# A nanobody against a bacterial response regulator

The target was a bacterial response regulator, or possibly one domain of it. The binding site spanned helices, loops and a short stretch of strand, and was rich in arginine and alanine.

Target sequence: MTRILLVDDDELVRYALAKALRRAGHEVLEAASGEGVPARVEAESIEILITDLVMPDQEGIGLIRELRAVSATLPIIAISGGGRVSGEQYLRMAARLGADATLAKPFDHKELLALVARLAAARD

Starting nanobody sequence: EVQLVESGGGLVQTGDSLRLSCAASGSDFDDSNLAWFRQAPGKQRELVARVAGDGFPAYADFAKVRFTISRDTAKQTVYLQMSSLRPEDTAVYYCAVFEGAYRYWGQGTQVTVSS

Backbone model:
Amino acid sequence: MTRILLVDDDELVRYALAKALRRAGHEVLEAASGEGVPARVEAESIEILITDLVMPDQEGIGLIRELRAVSATLPIIAISGGGRVSGEQYLRMAARLGADATLAKPFDHKELLALVARLAAARD
Amino acid sequence: EVQLVESGGGLVQTGDSLRLSCAASGSDFDDSNLAWFRQAPGKQRELVARVAGDGFPAYADFAKVRFTISRDTAKQTVYLQMSSLRPEDTAVYYCAVFEGAYRYWGQGTQVTVSS
């Protein structure tokens, strides 16, 4: 069981991903934006952060740098949707700023679950 | 294929300094987030420091004062400068790179700090 904060402004996507993660046995907290997330990570003892990058005003990109300024150890998974070119650019930027892993949409929910399991189990 | 080769480990005494190097190949180095981890005998592997593709460093609490991570893009190399070494720093030190959905590891380099 891992405490996960899932950040995505798309309510339908966020609901589907949260449901998949909960079925796998994780505790999932949700946020519709990056606002206040660094404080929540500490206050809620979040063990993994999953954030969509394509949100208004590039909140997902900025969130990764904010989190790395205060935590070297928090595993961060960045996900991105939209067009292939813009999605790839966002994922490269997320990696540059300190994300531990990146996933391009569309992805199989099993891919996300496997990644979460790797990050949780290995503490790597 | 990503390959990471650590070097610079060895036997040193308490109070010494040591610089570890990690040569990376087969990855998009400029866009990669690289890190040093360590694993002492019987302990879990733990993060020491990470450096983002743009050079931004972050440190585990125990490393903030004594260790410095840096990267040299021209040489595709990441460094860990360790100062004021203590016996508890004895471990195998691993370089790691995070690329896509995967984390890649080097073979590790042994650091042993005698009293």

Every structure and outcome here was computed, and none was measured in an assay. Residues are numbered sequentially along each chain, without an antibody numbering scheme. Each mutant was built on and compared with the best design so far, called the template.

## 1. A101N

The binder bearing A101N was predicted to engage the target more tightly than the starting template did. Ala101, in the binder's CDR3, had offered only a backbone hydrogen bond to target Arg118. Asparagine kept it, packed against the target's Ala101 and Leu115, and hydrogen-bonded to the backbone of target Thr102, which probably helped. Elsewhere, binder Asn33 switched backbone partners from target Gly98 and Ala99 to Ala95. This mutant became the template.

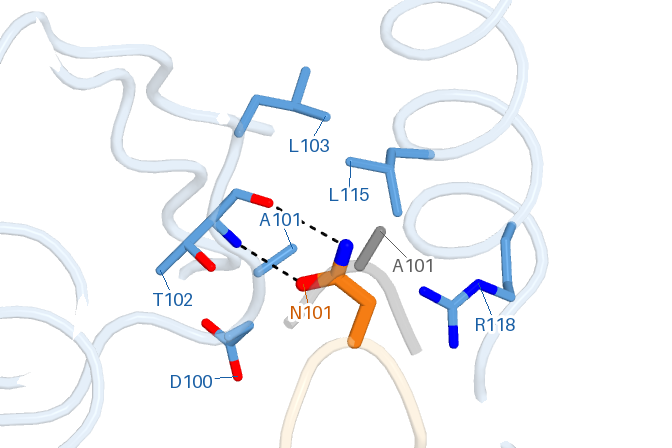
A101N near target Ala101, Thr102, Leu115 and Arg118, with the old side chain gray, the new one orange and target residues blue. Throughout, dashed lines are the polar contacts of just the one model drawn; some don't hold up in repeat predictions, and the text doesn't count them.

## 2. N33Q/A58L

Compared with the template, the N33Q/A58L mutant showed a large loss of predicted affinity. Binder Asn33 in CDR1 had bonded to the backbone of target Ala95, and binder Ala58 in CDR2 had rested against target Ala72. Both side chains grew, but no reliable complex emerged to show which caused trouble.

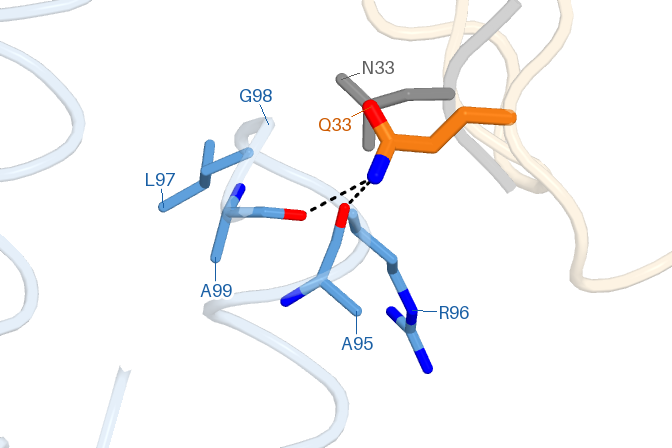
N33Q beside target residues Ala95 through Ala99.

## 3. N33S/R103F

Predicted affinity for N33S/R103F fell sharply, and the binder's placement became uncertain. Serine may have been too short to reach target Ala95. However, the CDR3 replacement also removed a charge from binder position 103, which had only grazed target Asp100 and Ala122, so the cause remained open.

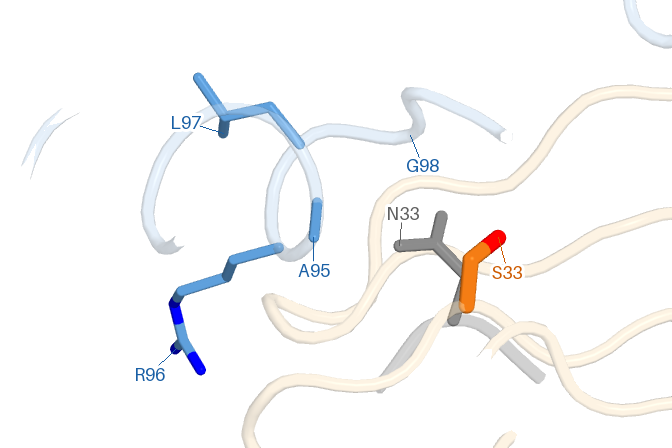
N33S beside target residues Ala95 through Gly98.

## 4. F98L/R103W

With F98L/R103W, the binder was predicted to hold the target far more tightly than the template did. In CDR3, Leu98 packed against target Asp100, which phenylalanine had only brushed in the template, while Trp103 remained peripheral. Binder Tyr102 gained packing on target Arg118, and binder Asp30 lost a backbone hydrogen bond to target Arg96. The loop may have settled better, though neither replacement could be credited alone. Both were carried forward.

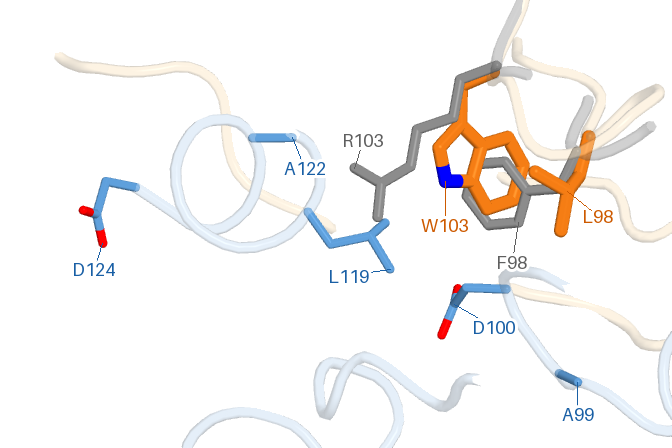
F98L/R103W near target Ala99, Asp100, Leu119, Ala122 and Asp124.

## 5. N33I/Y102D

Relative to the template, N33I/Y102D suffered a large drop in computed affinity and yielded no dependable pose. Isoleucine could not supply a side-chain hydrogen bond to target Ala95, and aspartate removed the binder ring that had lain against target Arg118. Either loss could have mattered.

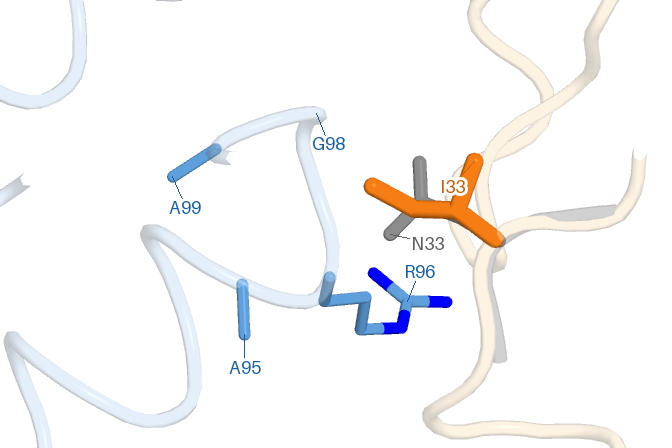
N33I overlaid on the template's pose, near target Ala95, Arg96, Gly98 and Ala99.

## 6. G53A

Predicted affinity for G53A went up. This CDR2 position kept its backbone-to-backbone hydrogen bond with target Arg96, and the new methyl group packed against the same residue. Binder Asp30 and Asn33 also gained hydrogen bonds to Arg96. Alanine plausibly filled a small gap while restraining the loop, and it joined the template.

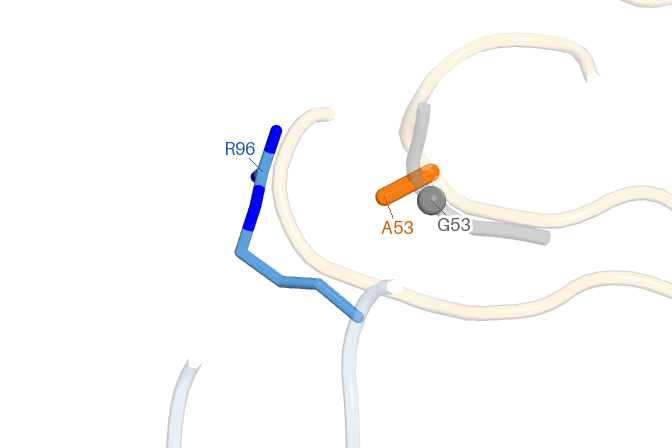
G53A beside target Arg96.

## 7. N33L/Y59F

The N33L/Y59F binder was modelled as engaging the target far less tightly than the template did. Binder Leu33 packed on target Gly98 but gave up asparagine's hydrogen bonds to the Ala95 and Arg96 backbone. Binder Asp30 and Arg50 also lost contacts. CDR2 position 59 only skimmed target Ala72 with either ring, making position 33 the likelier, though unproven, cause.

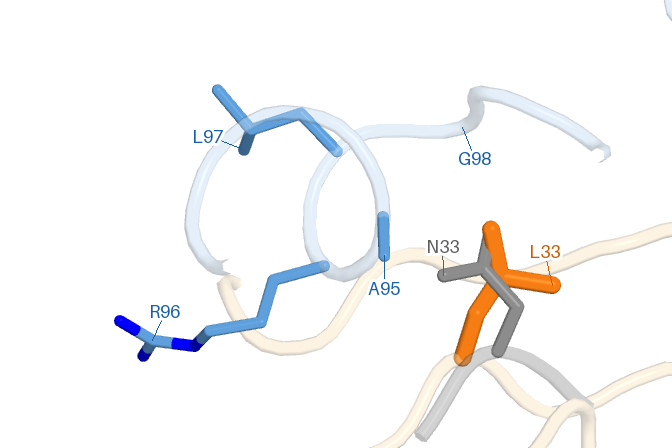
N33L beside target residues Ala95 through Gly98.

## 8. R50Y/A53Q

Against the template, R50Y/A53Q showed a steep loss of predicted affinity, with no convincing binding mode. Arg50, in the binder's CDR2, had formed a salt bridge with target Asp100, bonded to the backbone of Ala72 and Gly98, and packed on Arg68 and Ala72. Tyrosine could not reproduce that charged network, while glutamine at binder position 53 may have crowded target Arg96. The two effects could not be separated.

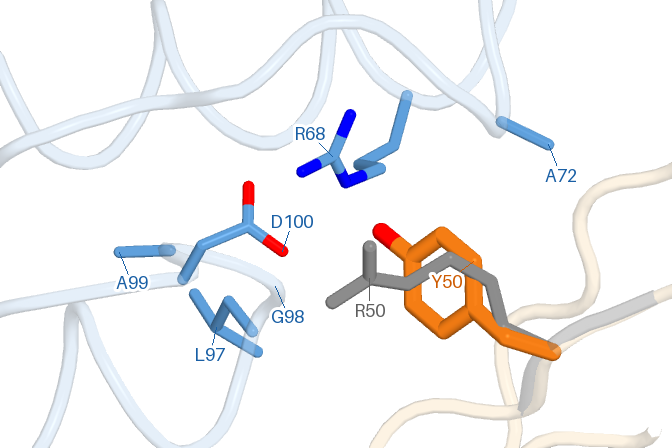
R50Y overlaid on the template's pose, near target Arg68, Ala72, Gly98 and Asp100.

## 9. F56L/Y102N

Computed affinity for F56L/Y102N dropped steeply. Phe56, in the binder's CDR2, had covered target Arg65, Arg68 and Ala69, whereas leucine reached only Arg65. At binder position 102, a hydrogen bond replaced packing on target Arg118, and binder Asp54 gained contact with target Leu97. Arginine offers broad surfaces for aromatic rings, so losing either ring may have been costly.

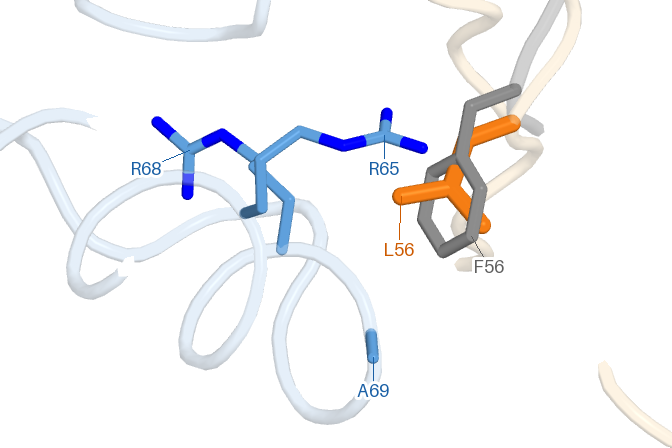
F56L beside target Arg65, Arg68 and Ala69.

## 10. R50L

The binder carrying R50L was expected to grip the target far more weakly than the template did, and it could not be placed reliably. Leucine offered neither a charge for target Asp100 nor side-chain donors for the Ala72 and Gly98 backbone. These interactions apparently outweighed any repulsion between binder Arg50 and nearby target Arg68.

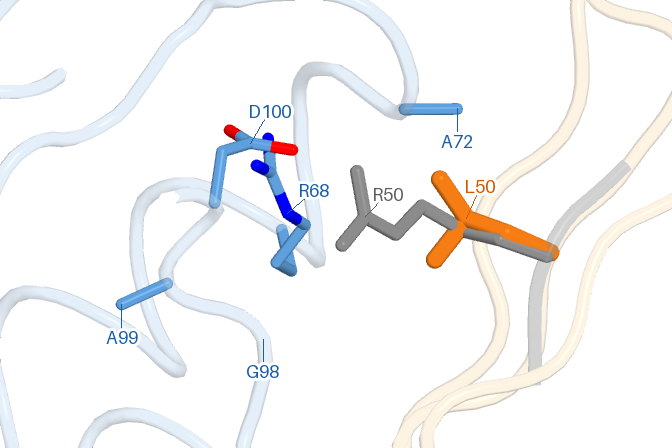
R50L overlaid on the template's pose, near target Arg68, Ala72, Gly98 and Asp100.

## 11. F56D

In comparison with the template, F56D brought a large loss of predicted affinity and no trustworthy complex. An acid might seem a natural partner for target Arg65 and Arg68, but phenylalanine had packed against both and against Ala69. Broad nonpolar coverage seemed more valuable here than opposite charge.

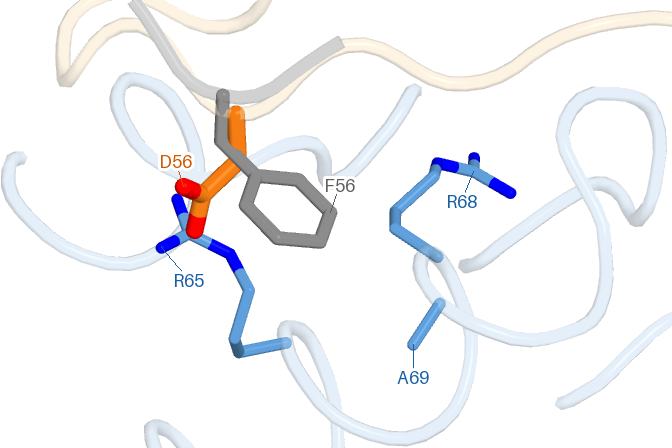
F56D overlaid on the template's pose, near target Arg65, Arg68 and Ala69.

## 12. N33Q

Predicted affinity for N33Q rose. Binder Gln33 kept the hydrogen bond to the backbone of target Ala95, traded the one to Arg96 for Ala99, and packed on Arg96 and Gly98. Binder Asp54 gained packing on target Leu97, while binder Asp30 lost its bond to Arg96. The longer amide probably spanned this surface better, and it entered the template. This pointed to A58L as the problem in mutant 2, although the template had since changed.

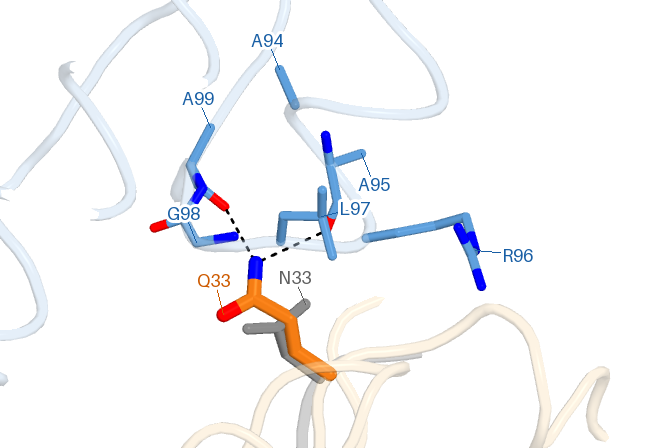
N33Q beside target residues Ala94 through Ala99.

## 13. D31S

The D31S binder was predicted to engage the target about as tightly as the template did. In CDR1, serine exchanged a salt bridge with target Arg96 for a hydrogen bond and preserved the packing, suggesting that a neutral polar partner sufficed. The template kept aspartate.

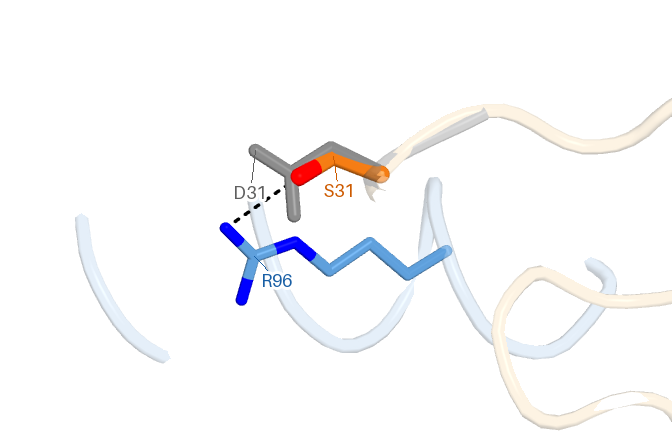
D31S beside target Arg96.

## 14. Q33F

Measured against the template's prediction, Q33F lost a great deal of computed affinity, and its pose was unresolved. Phenylalanine could not replace glutamine's hydrogen bonds to the backbone of target Ala95 and Ala99, and its rigid ring may have been too bulky.

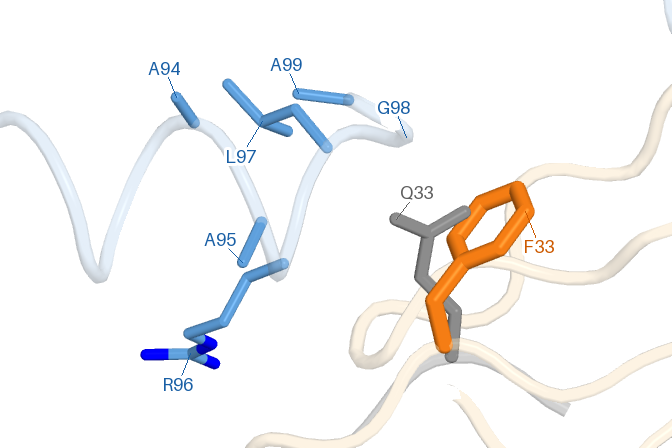
Q33F beside target residues Ala94 through Ala99.

## 15. L98F

Modelled affinity for L98F went down. Both side chains packed on target Asp100, and binder Gln33 even gained packing on target Ala95, so the contacts did not explain the decline. The reversal did suggest that leucine had contributed to the gain in mutant 4.

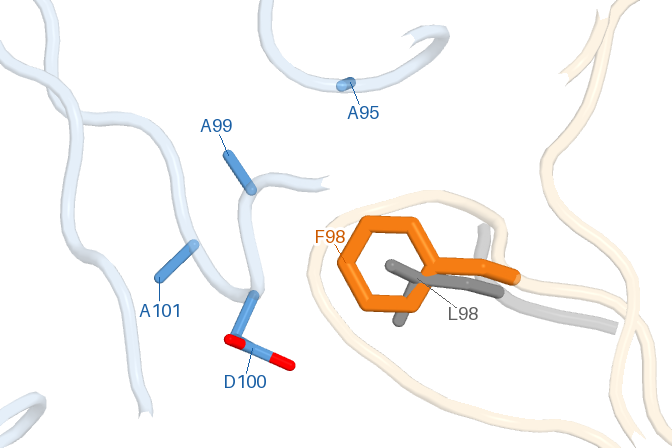
L98F near target Ala95, Ala99, Asp100 and Ala101.

## 16. F56E/A58W

The F56E/A58W binder was predicted to bind far less tightly than the template, with no credible pose. Glutamate removed the ring covering target Arg65, Arg68 and Ala69, while tryptophan added bulk where alanine had met target Ala72. Both changes echoed earlier losses, but their shares were unknown.

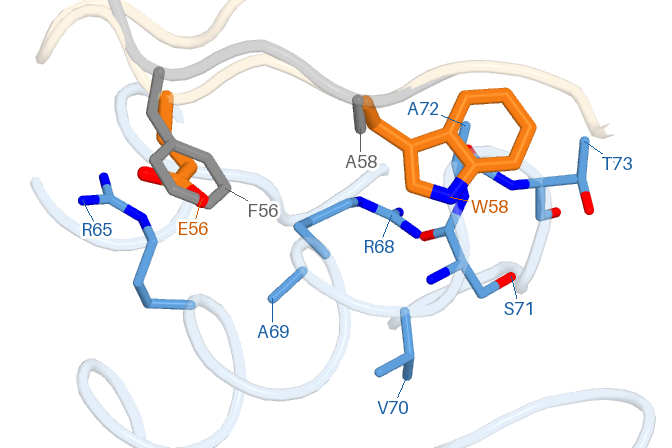
F56E/A58W overlaid on the template's pose, near target Arg65, Arg68, Ala69 and Ala72.

## 17. D54Y

Relative to the template, D54Y showed a large loss of predicted affinity. Asp54, in the binder's CDR2, had formed a salt bridge with target Arg65 and packed on Leu97. Tyrosine instead packed on target Met93 and Arg96, with a backbone hydrogen bond to the latter. Binder Phe56 lost contact with target Arg65 and Arg68, and binder Gln33 with Arg96, suggesting that the salt bridge had helped position its neighbours.

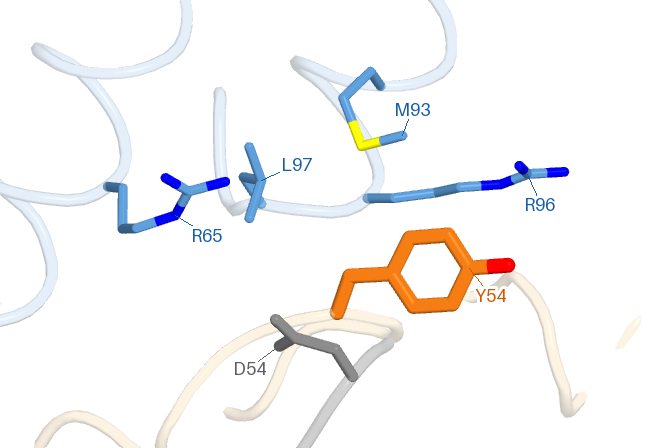
D54Y near target Arg65, Met93, Arg96 and Leu97.

## What the predictions favored

The best design was mutant 12, carrying N33Q/G53A/F98L/A101N/R103W. It was predicted to bind far more tightly than the starting nanobody, with a confidently modelled interface.

Final nanobody sequence: EVQLVESGGGLVQTGDSLRLSCAASGSDFDDSQLAWFRQAPGKQRELVARVAADGFPAYADFAKVRFTISRDTAKQTVYLQMSSLRPEDTAVYYCAVLEGNYWYWGQGTQVTVSS

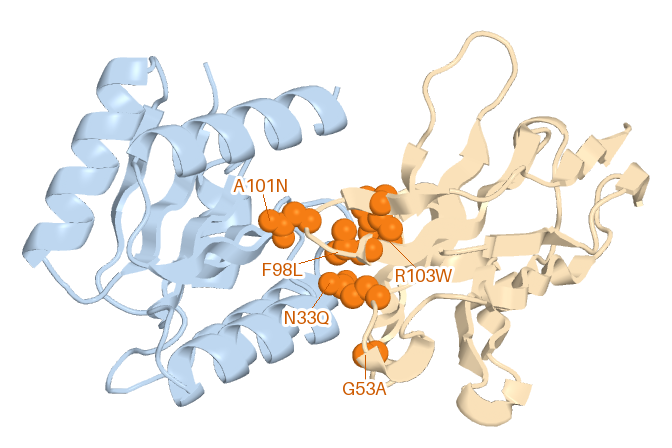
The final complex, with the target pale blue, the binder pale orange and side chains that differ from the start as orange spheres.

The predictions favored a CDR2 with arginine at 50 for target Asp100 and the nearby backbone, aspartate at 54 for target Arg65, and phenylalanine at 56 across target Arg65, Arg68 and Ala69. Alanine suited binder position 53, beside target Arg96. Binder positions 33 and 101 did best with amides that reached the target's backbone, glutamine and asparagine respectively. Leucine was preferred to phenylalanine at binder position 98, while position 31 accepted aspartate or serine.

Evidence for keeping binder Ala58 small, retaining Tyr102 against target Arg118, and choosing Trp103 was weaker, coming only from paired replacements. The predictions argued against greasy side chains at binder positions 33, 50 and 54, and against trading the ring at 56 for an acid simply because arginines lay nearby.